Researcher: The target is a TIGR03086 family protein from an Actinomycetes bacterium, possibly a single domain of it: MTVPDVVDDYRRATDAFGRRVALITGEQWGGSTPCTEWSVRDLVAHVLYEQLWIPPLVNGYTIFDVGDRLDGDQLGGDALGAWRRAQADVVKTIAIDGSLERIVNLSSGARSAADYLAEVTVDTLIHTWDLARAIGDDERLDDRLVRETLVAKCAEDEADFRLGGDDQSTLLSLFGRTP

The starting binder is an antibody Fv: VH: DVQLQESGPSLVKPSQTLSLTCSVTGDSVDTDLWSWIRKFPGNRLEYMGFVSSTGSTHYNPSLKSRISITRDTSKNQYYLDLNSVTTEDTATYYCANLSKFYWGQGTLVTVSA VL: DIVLTQSPATLSVTPGNSVSLSCRASQSVNKQLHWYQQKSHESPRLLIKYASTLESGIPSRFSGSGSGTDFTLSINSVETEDFGMYFCQQQFTLPVTFGGGTKLEIK

Where do they meet?

Modeller: Numbering sequentially along each chain, the light chain meets target Asn59, Gly60, Thr62 and the stretch from Glu101 to Ile103. The heavy chain reaches target strand residues Ile103, Ala110 and Arg111, plus Asp115 and Glu156 in helices. All structures and binding outcomes here are computed, and none is a laboratory measurement.

Researcher: What does the first round, heavy-chain D32S, do?

Modeller: It is predicted to bind much worse. Asp32, in CDR-H1, hydrogen-bonds to the backbone of target Ala110. Serine is shorter and uncharged, so it may not replace that bond, but the variant has no reliable pose to inspect. The starting design remains the current lead.

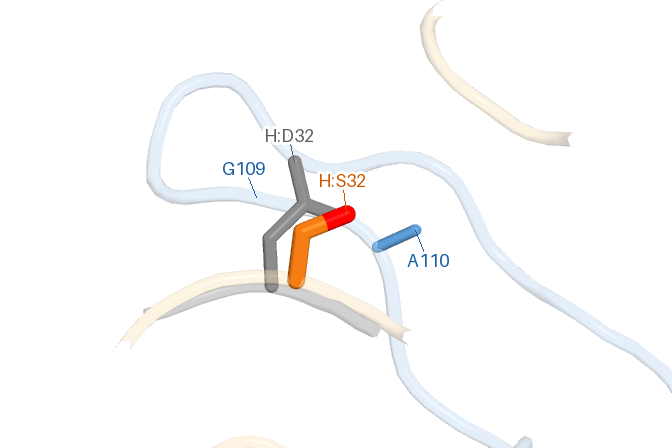
Heavy-chain D32S near target Gly109 and Ala110, with the old side chain gray, the new one orange and target residues blue. The close-ups each come from a single predicted structure, whose polar contacts are dashed; the discussion ignores those that don't recur across predictions.

Researcher: And light-chain Q32Y?

Modeller: Computed binding goes down, so the swap is dropped. Gln32, in CDR-L1, hydrogen-bonds to the backbone of target loop residue Gly60. A rigid aromatic ring may suit that spot less than a flexible amide, though the tyrosine variant's placement is uncertain.

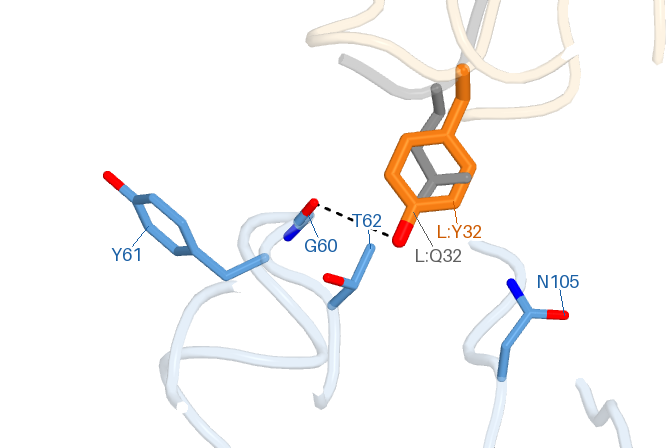
Light-chain Q32Y with target Gly60, Tyr61, Thr62 and Asn105.

Researcher: What about heavy-chain T31S and S56R together with light-chain Q91F?

Modeller: The combination is predicted to bind better and becomes the current lead. In CDR-H2, Ser56 hydrogen-bonds to target Asp115, whereas the long, positive arginine forms salt bridges with both Asp115 and Glu156. In CDR-L3, Gln91 only grazes target Ile103, while phenylalanine packs against that hydrophobic side chain. Heavy-chain position 31 goes from no stable contact to brushing target Ser108, and light-chain Thr93 gains packing on target Arg102. The charge pairing and the ring both look helpful, but this round cannot divide the credit.

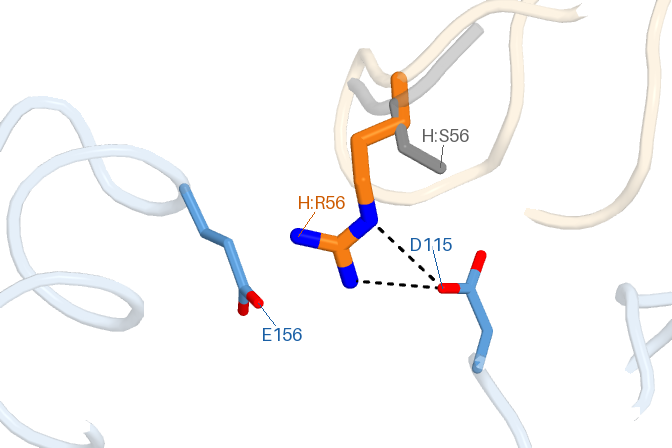
Heavy-chain S56R with target Asp115 and Glu156.

Researcher: How does light-chain F91V compare with that design?

Modeller: It is expected to be a far weaker binder, so Phe91 stays. Valine still packs against target Ile103, but neighbouring light-chain Thr93 loses its contact with target Arg102. Hydrophobicity alone seems insufficient, and the larger ring may fill space that helps seat the loop.

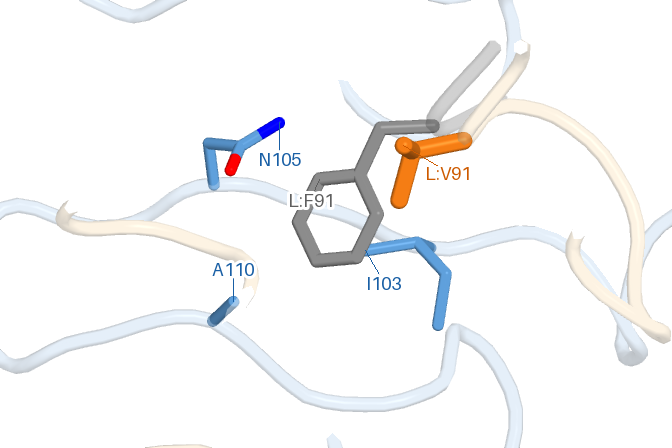
Light-chain F91V with target Ile103, Asn105 and Ala110.

Researcher: What happens with heavy-chain D32L?

Modeller: Computed binding falls sharply, and the swap is discarded. Leucine keeps aspartate's packing against target Gly109 but loses the hydrogen bond to the Ala110 backbone. The two side chains are similar in size, which suggests that the carboxylate matters.

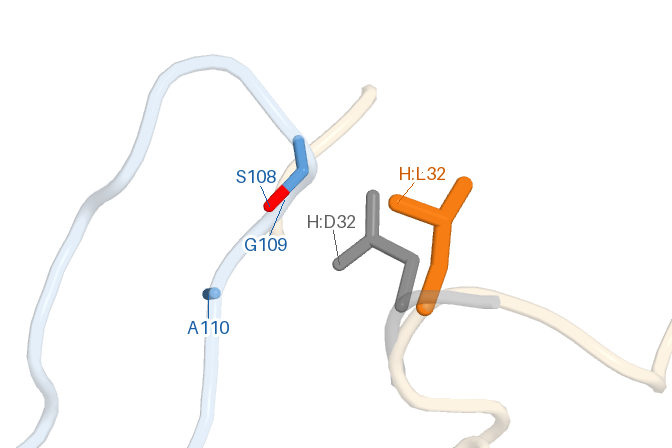
Heavy-chain D32L with target Ser108, Gly109 and Ala110.

Researcher: And light-chain T93S, in CDR-L3?

Modeller: That is predicted to be advantageous, and it joins the current lead. Thr93 hydrogen-bonds to the backbone of target Glu101 and packs against Arg102, while serine only skims those two, Gly98 and Ile103. Elsewhere, light-chain Asn30 gains packing on target Tyr61. Losing a methyl group may let the light chain settle more comfortably, though the direct contacts do not explain the gain.

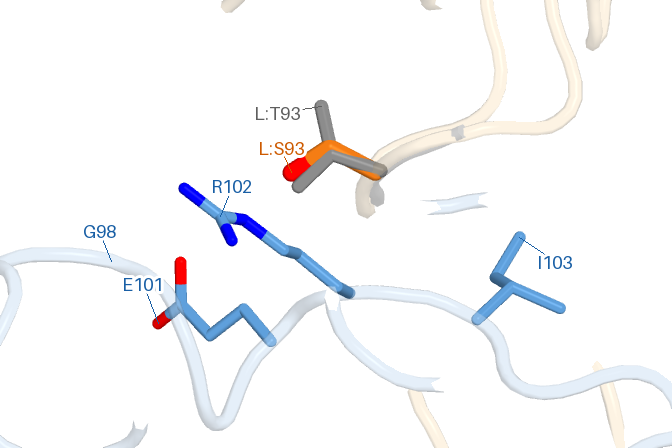
Light-chain T93S with target Gly98, Glu101, Arg102 and Ile103.

Researcher: What does light-chain S93N do there?

Modeller: It is predicted to bind worse, so Ser93 is retained. Asparagine packs against target Arg102 in place of serine's scattered light touches. Threonine also packs there and also trails serine, so I infer that a small side chain is worth more here than that contact.

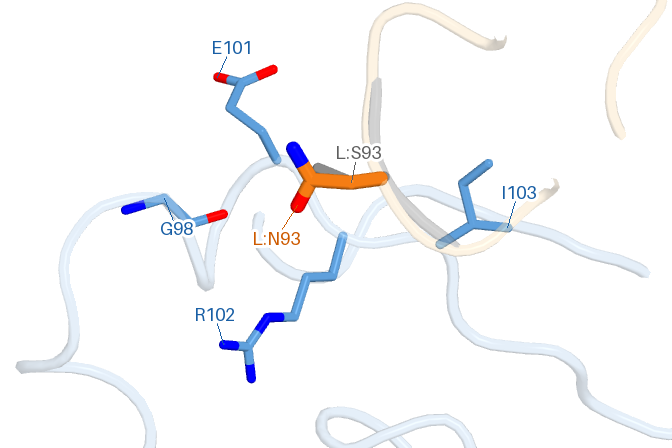
Light-chain S93N with target Gly98, Glu101, Arg102 and Ile103.

Researcher: How about heavy-chain S52H with light-chain N30L and L94K?

Modeller: The set is predicted to be severely damaging and is not kept. In the current lead, Ser52 in CDR-H2 grazes target Asp115. Asn30 in CDR-L1 hydrogen-bonds to the target Asn59 backbone and packs against Gly60 and Tyr61. Leu94 in CDR-L3 shares a backbone hydrogen bond with target Glu101 and packs against it and Ile103. The swaps add bulk, remove an amide and put a charge beside a hydrophobic residue. With no trustworthy pose, and all made at once, none can be singled out.

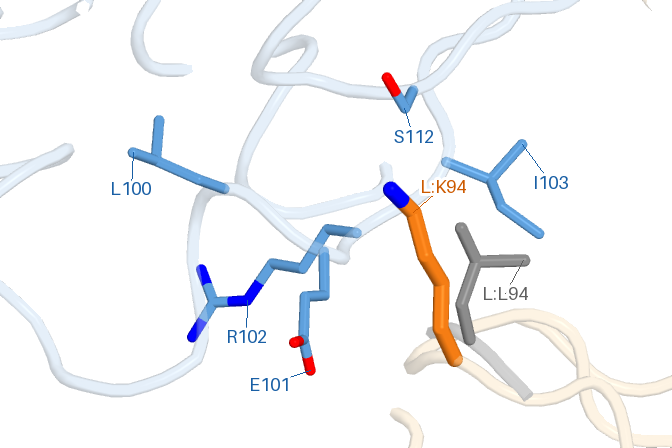
Light-chain L94K, laid onto the earlier design's pose, with target Leu100, Glu101, Arg102, Ile103 and Ser112.

Researcher: And light-chain N30S by itself?

Modeller: Computed binding goes down, leaving the current lead unchanged. Serine makes only faint contact with target Asn59 and Gly60, giving up asparagine's hydrogen bond and its packing on Gly60 and Tyr61. It is polar, but probably too short for the job.

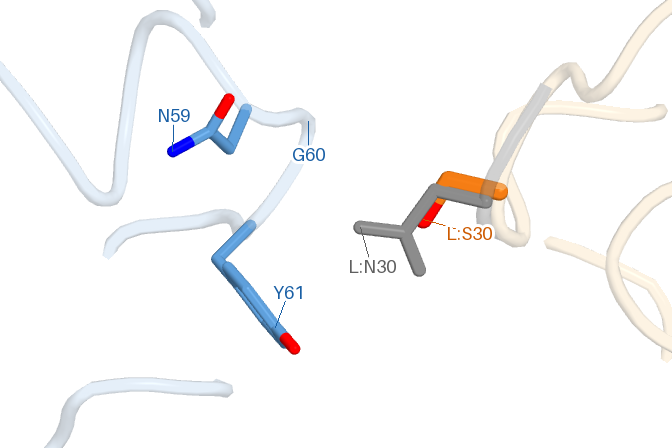
Light-chain N30S with target Asn59, Gly60 and Tyr61.

Researcher: What comes of heavy-chain S52H with light-chain S93Y and L94V?

Modeller: This variant is expected to be a much weaker binder and is set aside. Histidine packs against target Arg111, where Ser52 grazes Asp115. Tyrosine replaces Ser93's light touches with packing and a hydrogen bond to target Arg102. Valine preserves Leu94's backbone bond to target Glu101 and its packing on Glu101 and Ile103, but light-chain Asn30 loses target Tyr61. The added bulk may shift the fit despite the new contacts. Both sets containing His52 fare badly, yet neither isolates it.

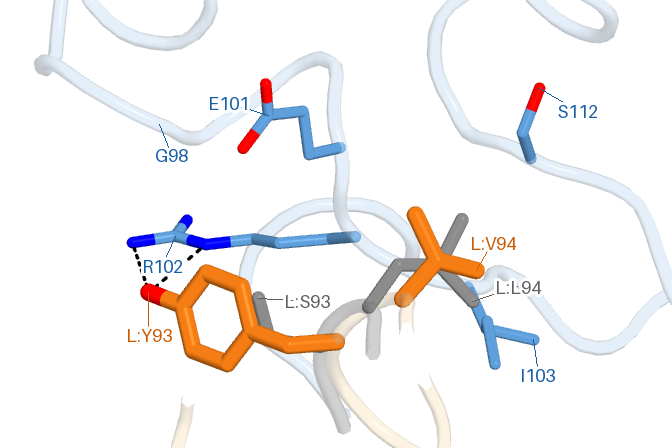
Light-chain L94V and S93Y with target Gly98, Glu101, Arg102, Ile103 and Ser112.

Researcher: What about heavy-chain D32T?

Modeller: It is predicted to bind far worse, so Asp32 stays. Threonine packs against target Gly109 but misses the Ala110 backbone bond, and new packing of heavy-chain Arg56 on target Asp115 does not compensate. As with serine, a hydroxyl appears to be a poor substitute for the carboxylate.

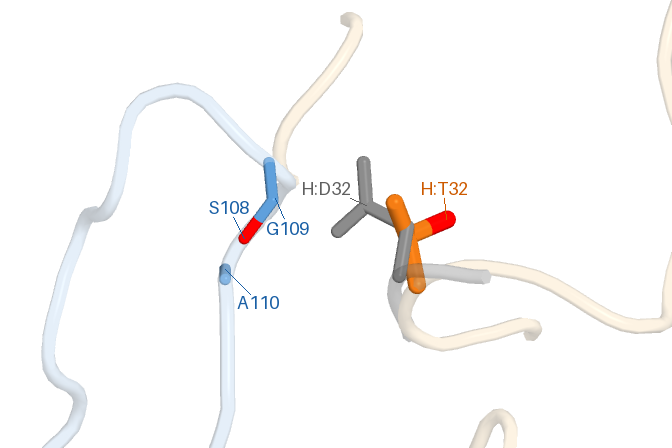
Heavy-chain D32T with target Ser108, Gly109 and Ala110.

Researcher: And light-chain N30Y?

Modeller: This swap is predicted to be damaging and is left out. Tyrosine still packs against target Gly60 and Tyr61, but the hydrogen bond to the Asn59 backbone disappears. Serine loses the same bond, so asparagine's amide is the likely reason it does better than both.

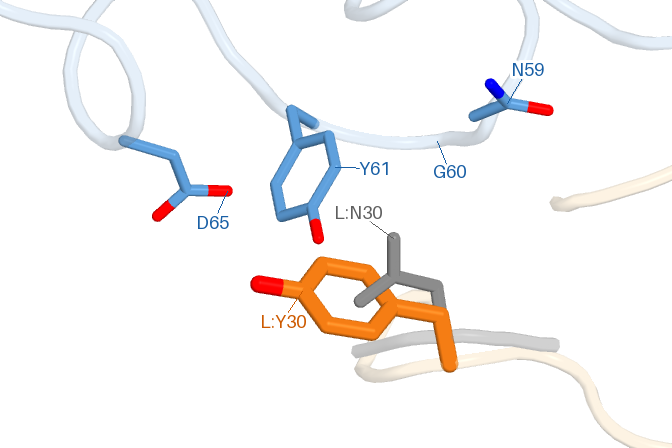
Light-chain N30Y with target Asn59, Gly60, Tyr61 and Asp65.

Researcher: How does heavy-chain L33A fare?

Modeller: Computed binding goes up, making this the current lead. Leu33, in CDR-H1, packs against target Ala110 and Arg111, and alanine keeps only Ala110. Heavy-chain Phe50 now packs against Arg111, while heavy-chain Ser53 hydrogen-bonds to Arg111 and to the target Ser108 backbone. Trimming the leucine seems to make room for CDR-H2 to engage.

In exchange, heavy-chain Thr54 loses target Glu156, and heavy-chain Asp32 loses both its Gly109 packing and its Ala110 bond. That bond is therefore dispensable in this arrangement, and it may not be the whole reason aspartate is favored earlier.

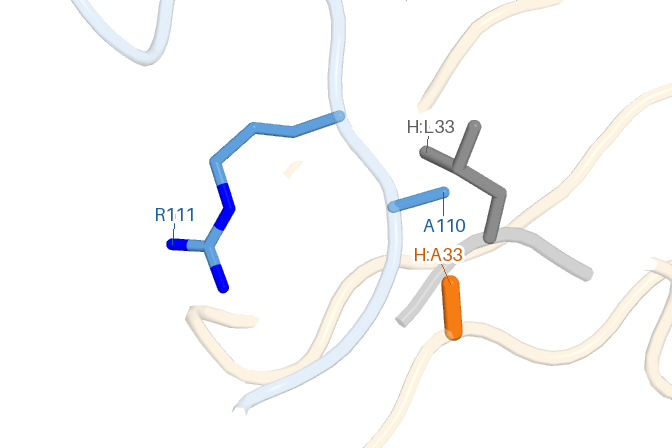
Heavy-chain L33A with target Ala110 and Arg111.

Researcher: What does light-chain F91E do?

Modeller: It is expected to be a far weaker binder, and Phe91 is kept. The ring now packs against target Ile103, Asn105 and Ala110. Glutamate trades all that for a hydrogen bond to Asn105, while heavy-chain Ser53 gains packing on target Ser108. Placing a charge on this largely nonpolar patch is probably costly. Taken with valine, it points to a need for both size and hydrophobicity.

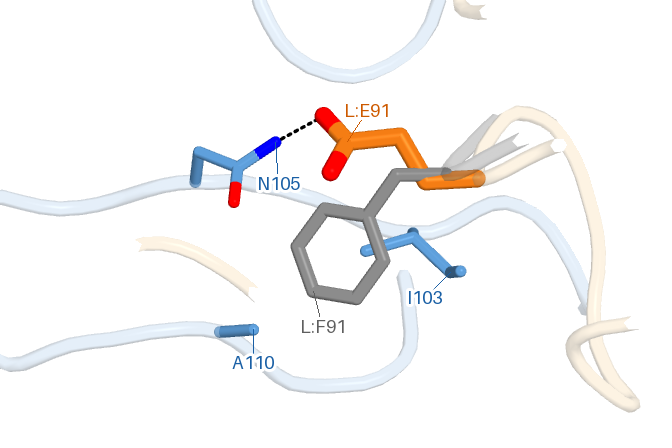
Light-chain F91E with target Ile103, Asn105 and Ala110.

Researcher: And light-chain V96G?

Modeller: It is predicted to bind worse and is not carried forward. Val96, in CDR-L3, just brushes target Ile103, and glycine makes no lasting contact. Light-chain Phe91 loses its packing on target Asn105, although heavy-chain Ser99 gains a hydrogen bond there and heavy-chain Ser53 packs against target Ser108. Valine may support the ring's position, or glycine may loosen the loop.

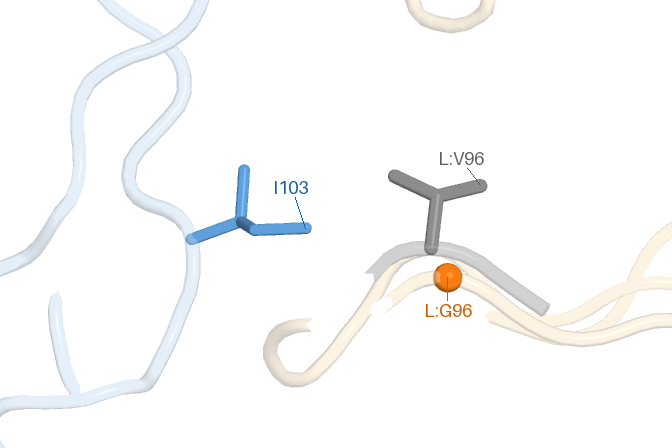
Light-chain V96G with target Ile103.

Researcher: What about heavy-chain D32H with light-chain F92V and L94I?

Modeller: Computed binding drops steeply, so the current lead stands. Before the swaps, Asp32 only skims target Ser108, Gly109 and Ala110. Phe92, in CDR-L3, packs against target Gly60 and Arg102 and pairs its backbone with Ile103. Leu94 pairs its backbone with target Glu101 and packs against Ile103 and Ser112. Losing a ring and adding branching near the backbone could disturb this pairing, but the variant has no dependable pose and the effects cannot be separated.

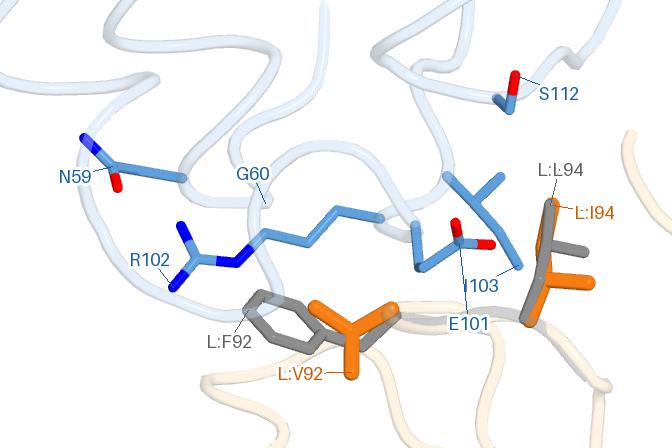
Light-chain F92V and L94I, laid onto the earlier design's pose, with target Asn59, Gly60, Glu101, Arg102, Ile103 and Ser112.

Researcher: Which design is best overall?

Modeller: The one carrying heavy-chain T31S, L33A and S56R with light-chain Q91F and T93S. It is predicted to bind far better than the start, and its interface is modelled with confidence: VH: DVQLQESGPSLVKPSQTLSLTCSVTGDSVDSDAWSWIRKFPGNRLEYMGFVSSTGRTHYNPSLKSRISITRDTSKNQYYLDLNSVTTEDTATYYCANLSKFYWGQGTLVTVSA VL: DIVLTQSPATLSVTPGNSVSLSCRASQSVNKQLHWYQQKSHESPRLLIKYASTLESGIPSRFSGSGSGTDFTLSINSVETEDFGMYFCQQFFSLPVTFGGGTKLEIK

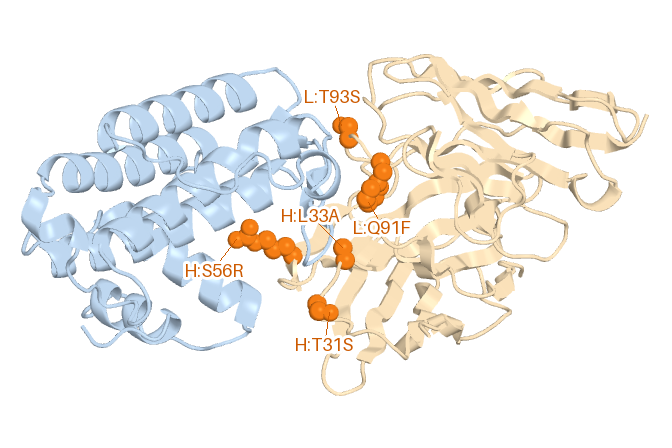
The whole final complex, with the target pale blue, the binder pale orange and side chains that differ from the start as orange spheres.

Researcher: So what does this target want from a binder?

Modeller: On the light chain, the predictions favor a large hydrophobic ring at 91, covering target Ile103, Asn105 and Ala110, with a small serine at 93 and valine retained at 96. Phe92 and Leu94 supply packing and backbone bonds along target Glu101 to Ile103, though neither is changed alone. Amides at light-chain 30 and 32 suit the backbone of target Asn59 and Gly60, and light-chain Tyr50 rests against target Thr62.

On the heavy chain, they favor a small residue at 33, apparently letting Phe50 and Ser53 reach target Arg111. Arginine at 56 complements target Asp115 and Glu156, although its own contribution is not isolated. Aspartate is preferred at 32, on evidence mostly from before position 33 shrinks.

The predictions argue against shrinking or charging light-chain 91, enlarging light-chain 93, and replacing the CDR-L1 amides with aromatic rings. They also caution against judging a swap by its own contacts, since a smaller side chain can improve computed binding while its neighbours make the new connections.